Mutating a nanobody against a nuclear transport factor 2 family protein

Target, a nuclear transport factor 2 family protein from Myxococcales bacterium: MTETTHPAVLASMNSAKFAMAGDKQSWLSLFDDDAFLADPVGPSPFDPSGNGQRGKAAIEGFWDKAIGRSKLTIVASQRIPCANTCAAVLQVTNDLGGGKQTVVDMVGIYEVNDAGKLVSLRVHWSWDQLVAQLKAMGMM

Starting nanobody, numbered sequentially along the chain: DVQLQASGGGSVQAGGSLRLSCVASQNISRTIILGWYRQVPGSQRERVALIVFDATYYAGSVEGRFTISRDNAKNSIYLQMNNLKPEDSAVYYCRAEKGQFYWGQGTQVTVSS

Predicted complex (target, then binder):
Amino acid sequence: MTETTHPAVLASMNSAKFAMAGDKQSWLSLFDDDAFLADPVGPSPFDPSGNGQRGKAAIEGFWDKAIGRSKLTIVASQRIPCANTCAAVLQVTNDLGGGKQTVVDMVGIYEVNDAGKLVSLRVHWSWDQLVAQLKAMGMM
Amino acid sequence: DVQLQASGGGSVQAGGSLRLSCVASQNISRTIILGWYRQVPGSQRERVALIVFDATYYAGSVEGRFTISRDNAKNSIYLQMNNLKPEDSAVYYCRAEKGQFYWGQGTQVTVSS
């Protein structure tokens, strides 16, 4: 048997790949129809209630307001599989143009079903860290 | 280059309302940072309200009274100003970020007591 990539690791790799490419349709195809997304986890300006995004229509809305407005470079320092999940340690750079960028450390927890589709994606990062960087650059 | 056209200023009595509009010459639906600033003669422009992605931020002096919004279909940014006070009198400028900052021309707001 040839070595194959763990399905949740593969989902994490493809999520980063399509987000960096700005490929909305391929990124959405990674999710099960009833998938859950929280990015960041808990209450935030992207999700004031903290209840997350359930179903592809809500997940598409998150793409449109966040990833789709961004020019991202995503570097994973670790992808650690466990059961049907992967914990990924990420550094996410958003190129704002004009020599300015934000760099946010993130941990993503990717959970897949037997077909290898994401049923849950929970991403931990600090909105306050993003704001602090924008303020330091005079953008806020 | 992005050209921004601000309008909607005018004279009102204290307690009144105004709605400022800013129309961009280019598509701003993907613009991350949008804002309204104001300036009185002899002072630097001060930040009034910002949109960062979908989050809104306000200067403390206007919080609860002003609302910034965007309408991507109309390529526009708005500032709804309620319960206006004489200290809100200023020239108001919109700003959009697209690699660099682009400013609208000012629109005068005058609030009389």

All structures and binding outcomes described here were computed, not measured.

1. Following R95→E in CDR3, predicted binding to the target was reduced. The binder's R95 had donated a hydrogen bond to the backbone of target M139. Glutamate, which cannot donate to a backbone carbonyl, made no lasting contact. The bond from framework R47 to the backbone of target M140 also disappeared, so a weaker hold on this end of the target was the likely cost. The starting nanobody remained the running best.

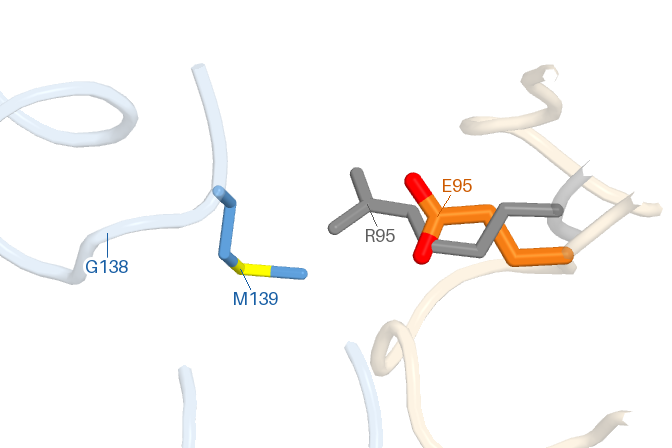
R95→E beside target G138 and M139, with the old side chain gray, the new one orange and target residues blue. Dashes in these pictures mark polar contacts in a single prediction; the text counts only contacts that most of the models share.

2. Following Y57→N in CDR2 and F101→L in CDR3, the target was predicted to be bound worse than by the running best. N57 still lay against target M140 but lacked tyrosine's hydrogen bond to target W127. L101 kept the contact with target M139, while binder R47 lost its hold on M140. Both mutations removed an aromatic ring, and their effects could not be separated. Neither was kept.

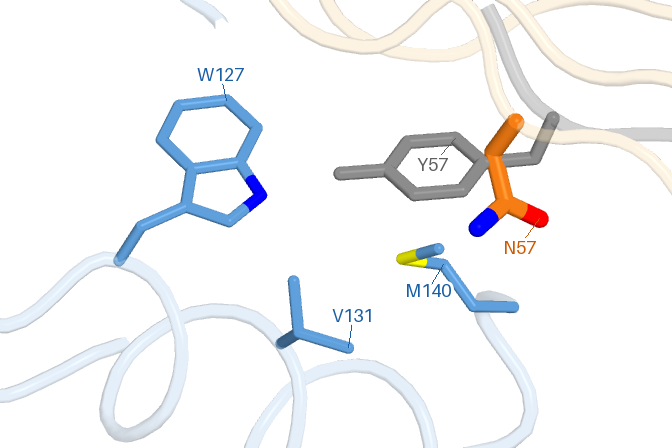
Y57→N with target W127, V131 and M140.

3. I33→F in CDR1, F53→Y in CDR2 and G99→L in CDR3 together made the nanobody, by prediction, a much looser binder than the running best. F33 reached beyond target M139 to L96 and L134, and Y53 added hydrogen bonds to target S70 and N94. However, L99 lost the backbone hydrogen bond that glycine had made with target G98, and binder F101 left M139. The added bulk may have disturbed the fit of CDR3. All three were discarded.

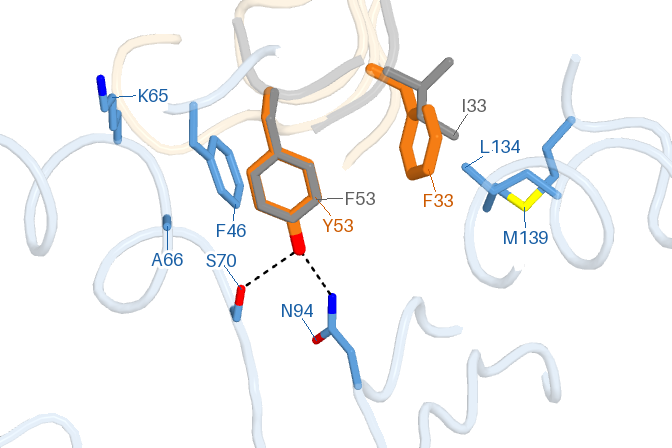
F53→Y and I33→F with target F46, K65, A66, S70, N94, L134 and M139.

4. Following A55→M in CDR2, predicted binding was greatly reduced. Methionine touched the same target residues as alanine, P45 and W127, and elsewhere binder E97 lost contact with target M139. These contacts hardly explained so large a drop. One inference was that the space beside the two rigid target rings suited a methyl group and could not comfortably take a long chain. Alanine stayed.

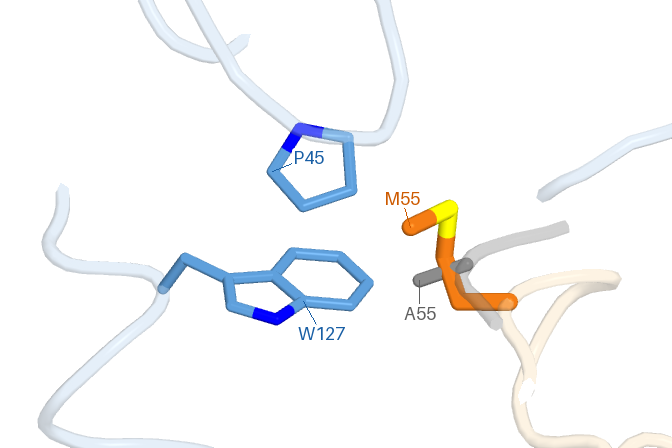
A55→M with target P45 and W127.

5. With I33→L and F53→Y, the target was expected to be bound less well than by the running best. L33 rested on target M139 as isoleucine had. Y53 kept the contacts with target F46, A66 and R69, reached W127, and again hydrogen-bonded to S70 and N94, while binder R47 stopped packing against target M140. A hydroxyl in a largely nonpolar site must pay for shedding its water, which may have offset the new bonds, but the leucine could equally have been responsible. The pair was dropped.

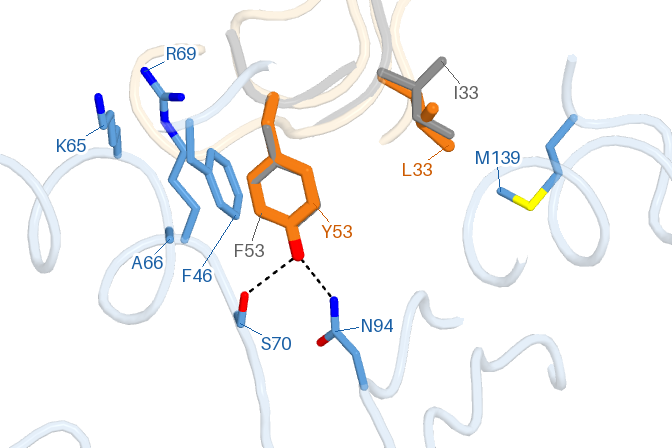
F53→Y and I33→L with target F46, K65, A66, R69, S70, N94 and M139.

6. T31→K in CDR1, L50→M in CDR2 and R95→Y in CDR3 gave a binder predicted to be far looser than the running best. K31, like threonine, only grazed target R69, although it brought a like charge near it. M50 preserved the packing against target M140. Y95 lost the hydrogen bond to the backbone of target M139, and binder E97 also left that residue. As in design 1, losing the arginine plausibly contributed. None was retained.

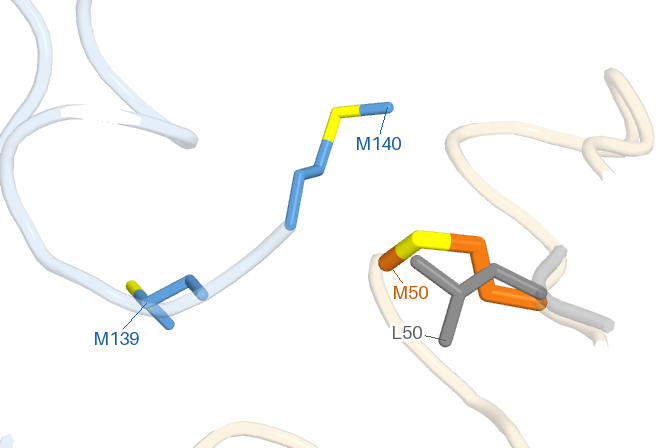
L50→M with target M139 and M140.

7. Following S29→D in CDR1, V52→W in CDR2 and F101→N in CDR3, predicted binding fell sharply. The complex could not be modelled reliably, so the new contacts were unknown. Previously, the backbone of S29 had bonded to target R69, V52 had lain against target M140, and F101 against target M139. Crowding by tryptophan in a space filled by valine was one possible cause. The running best was unchanged.

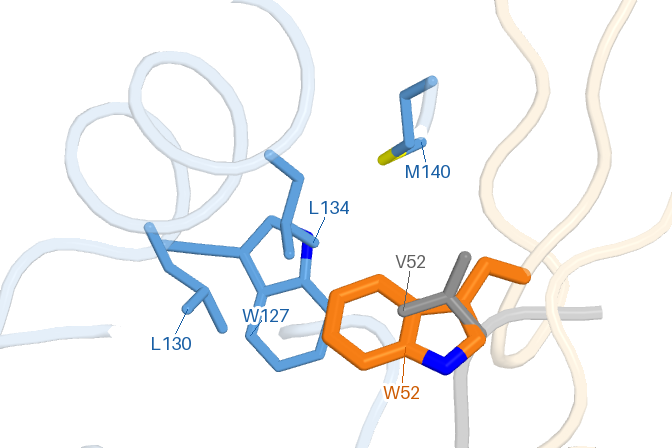
V52→W with target W127, L130, L134 and M140.

8. Following D54→E in CDR2, the target was predicted to be bound better than by the running best. Aspartate had formed a salt bridge with target R69. Glutamate kept it and also packed against target P45, F46 and K65. The extra methylene probably let the side chain lie along the surface while still delivering its charge, outweighing the lost contact between binder E97 and target M139. This design became the running best.

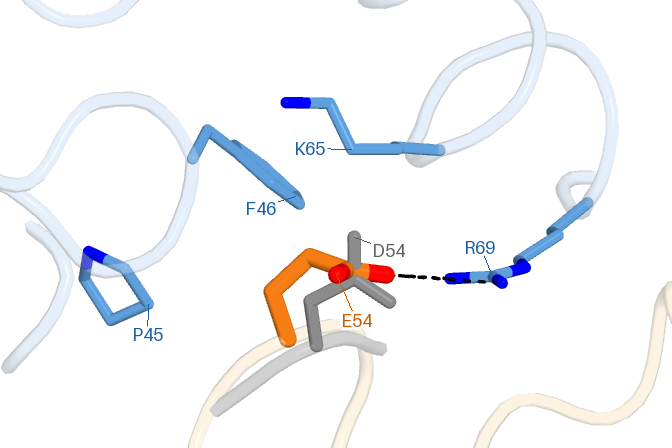
D54→E with target P45, F46, K65 and R69.

9. R30→K in CDR1 and F101→N in CDR3 made the nanobody a tighter predicted binder than the running best. K30 exchanged arginine's hydrogen bond to the backbone of target G68 for packing against target R69. N101 gave up its contact with target M139, but binder R95 regained its hydrogen bond to that residue and binder E97 packed against it again. Neither mutation could be credited alone, though the ring at position 101 appeared dispensable. Both were carried forward.

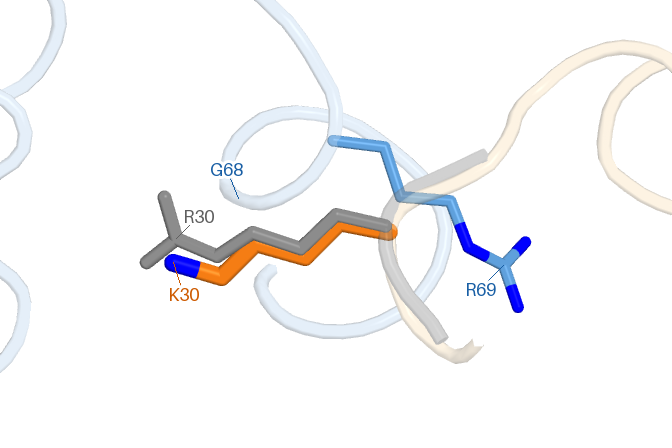
R30→K with target G68 and R69.

10. Following F53→P and E54→M in CDR2, predicted binding was severely reduced, and no dependable arrangement of the complex emerged. In the running best, F53 sat among target F46, A66, R69, W127 and L130, with E54 forming the salt bridge to R69. Proline would fill little of that site and constrain the loop, and methionine has no charge to offer. The pair probably dismantled the centre of the interface and was rejected.

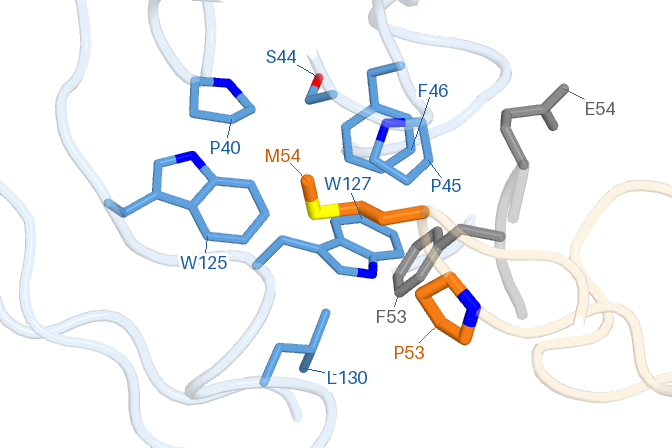
F53→P and E54→M laid onto the earlier design's pose, with target P40, S44, P45, F46, W125, W127 and L130.

11. With I32→V in CDR1 and Y57→L in CDR2, the target was expected to be bound far worse than by the running best. Position 32 switched from target R69 to M139. L57 touched target W127 but lost both the hydrogen bond to it and the packing against M140. Other binder residues shifted too: K30, L50 and F53 left target R69, M140 and A66, respectively, while I33, V52 and F53 found new partners. This suggested that the smaller side chains let the nanobody settle less favorably. Neither was kept.

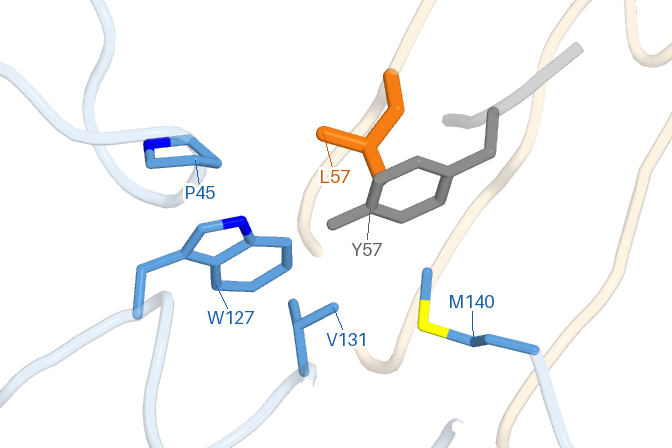
Y57→L with target P45, W127, V131 and M140.

12. K30→F made the nanobody a looser predicted binder than the running best. Phenylalanine kept the contact with target R69 and added one with G68, so the contacts did not explain the loss. A flexible, polar side chain may simply have suited this spot beside the target helix better than a rigid ring. Lysine stayed.

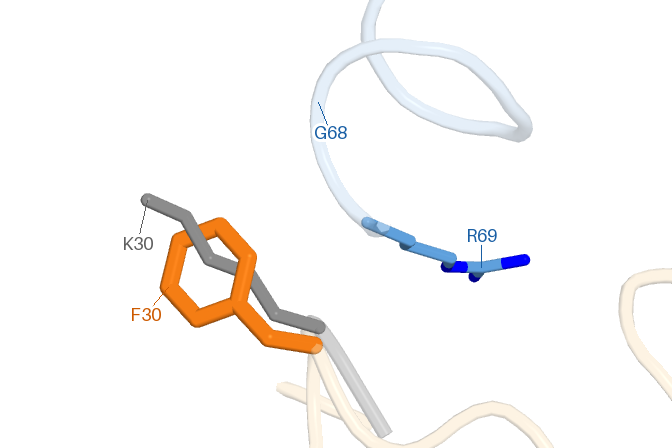
K30→F with target G68 and R69.

13. Following F53→Y in CDR2, with E97→L and G99→A in CDR3, predicted binding was reduced. Y53 once more bonded to target S70 and N94, but both it and binder I32 lost contact with target R69. L97 lay against target M139 as glutamate had, and A99, like glycine in the running best, only brushed target L96, G97 and G98. Tyrosine had now appeared in three weaker designs, which cast suspicion on it, although it was never tested alone. These mutations were set aside.

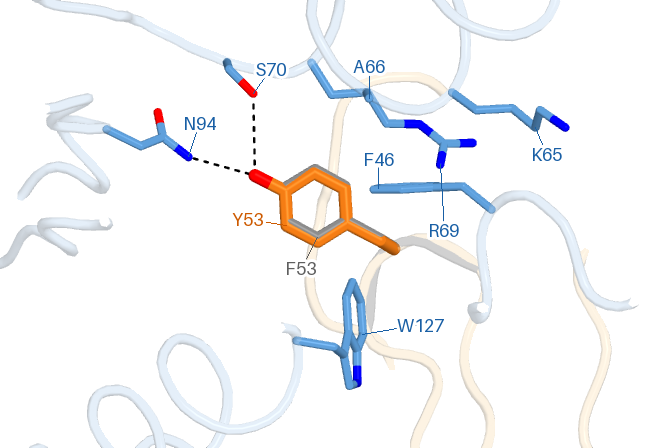
F53→Y with target F46, K65, A66, R69, S70, N94 and W127.

14. Following K30→E and G99→K, the target was predicted to be bound worse than by the running best. E30 packed against target R69 without forming a salt bridge, despite the opposite charges. K99 made a backbone hydrogen bond with target G98, and binder E97 gained a salt bridge to target K100. These apparent gains left the decline unexplained, and both mutations were dropped.

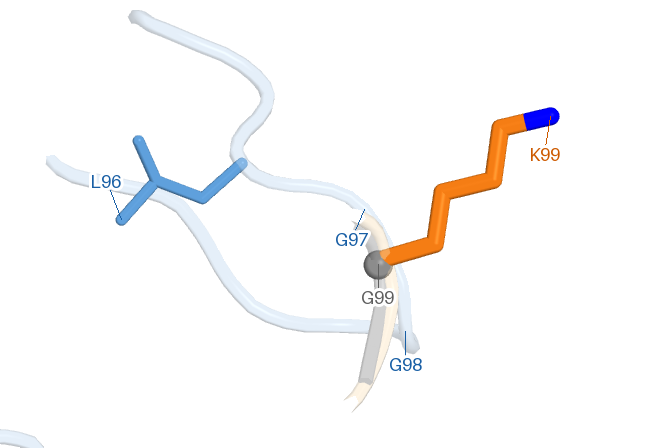
G99→K with target L96, G97 and G98.

15. S29→Y and T31→I in CDR1, with E97→D in CDR3, yielded a binder predicted to be tighter than the running best. Y29 kept serine's backbone hydrogen bond to target R69, added a bond to the backbone of target D64, and lay along D64, G68 and R69. I31 made no persistent contact, and D97 withdrew to the fringe of target M139 and K100. Binder I33 and V52 gained target L134 and W127, respectively, while I32 left R69. Tyrosine's coverage of the helix was the most visible explanation, though it was not isolated. All three entered the running best.

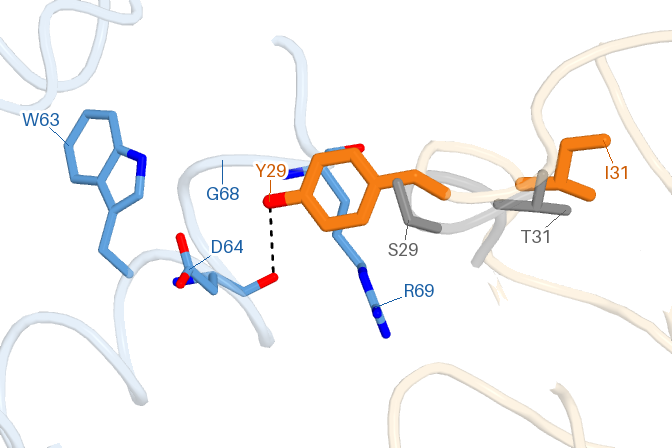
S29→Y and T31→I with target W63, D64, G68 and R69.

16. Following Y57→F, predicted binding was essentially unaltered. Phenylalanine still packed against target M140 but lost the hydrogen bond to target W127, and binder V52 also left W127. The hydroxyl therefore seemed to contribute little. This suggested that, if position 57 had mattered in designs 2 and 11, the missing ring was the reason. The running best kept tyrosine.

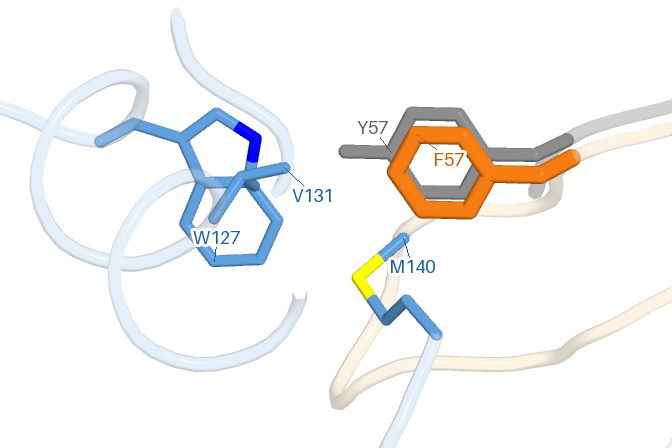
Y57→F with target W127, V131 and M140.

17. With V52→M and Y57→F, the target was expected to be bound less well than by the running best. F57 behaved as before, while M52 reached past valine's partners, target W127 and M140, to L130 and L134. Since Y57→F alone had been about neutral, methionine was the probable cause. Its wider contacts may have reflected crowding, in keeping with the tryptophan in design 7. The pair was not adopted.

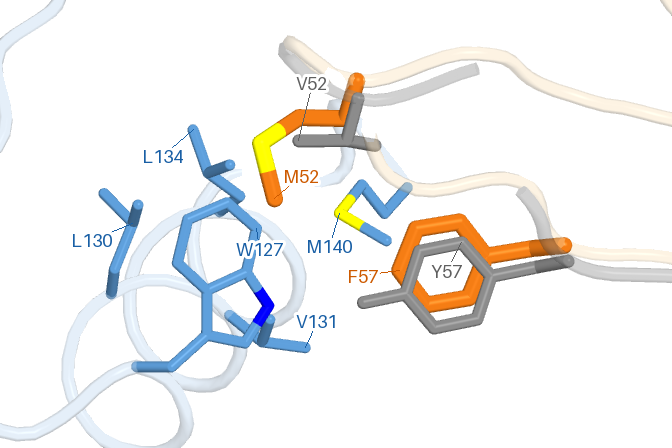
V52→M and Y57→F with target W127, L130, V131, L134 and M140.

Design 15 was the best overall, with a confidently modelled interface and far better predicted binding than the start. It carried S29→Y, R30→K, T31→I, D54→E, E97→D and F101→N.

Final sequence: DVQLQASGGGSVQAGGSLRLSCVASQNIYKIIILGWYRQVPGSQRERVALIVFEATYYAGSVEGRFTISRDNAKNSIYLQMNNLKPEDSAVYYCRADKGQNYWGQGTQVTVSS

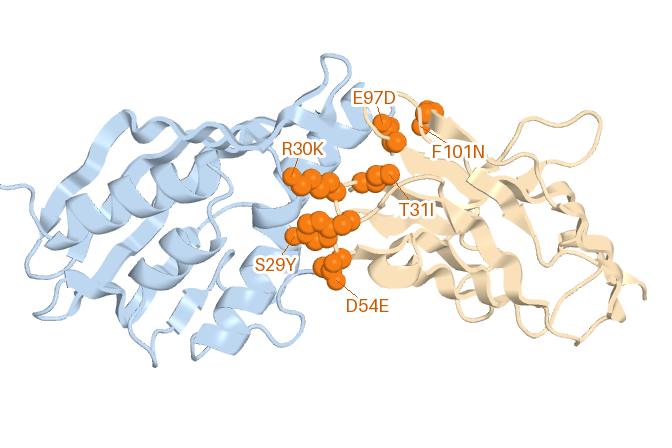
The whole final complex, with the target pale blue, the binder pale orange and side chains that differ from the start as orange spheres.

The predictions favored a binder that held the target's helix around R69, its nonpolar patch around F46 and W127, and its terminal M139 and M140. At the helix, they favored glutamate at binder position 54, long enough both to pack and to pair with target R69. They also favored tyrosine at 29 and lysine at 30, although each arrived with other mutations. At the nonpolar patch, the preferred binder residues were phenylalanine at 53, flanked by a compact valine at 52 and a small alanine at 55. The target's methionines were best served by binder I33 and L50, an aromatic ring at 57, and R95 as a hydrogen-bond donor to the M139 backbone.

The predictions argued against methionine at binder position 55, glutamate at 95 and phenylalanine at 30. Less directly, they discouraged enlarging V52, replacing F53 or G99, and removing the charge at 54 or the ring at 57. Extra contacts often accompanied weaker predicted binding, so the fit of a side chain appeared to matter more than how many target residues it touched.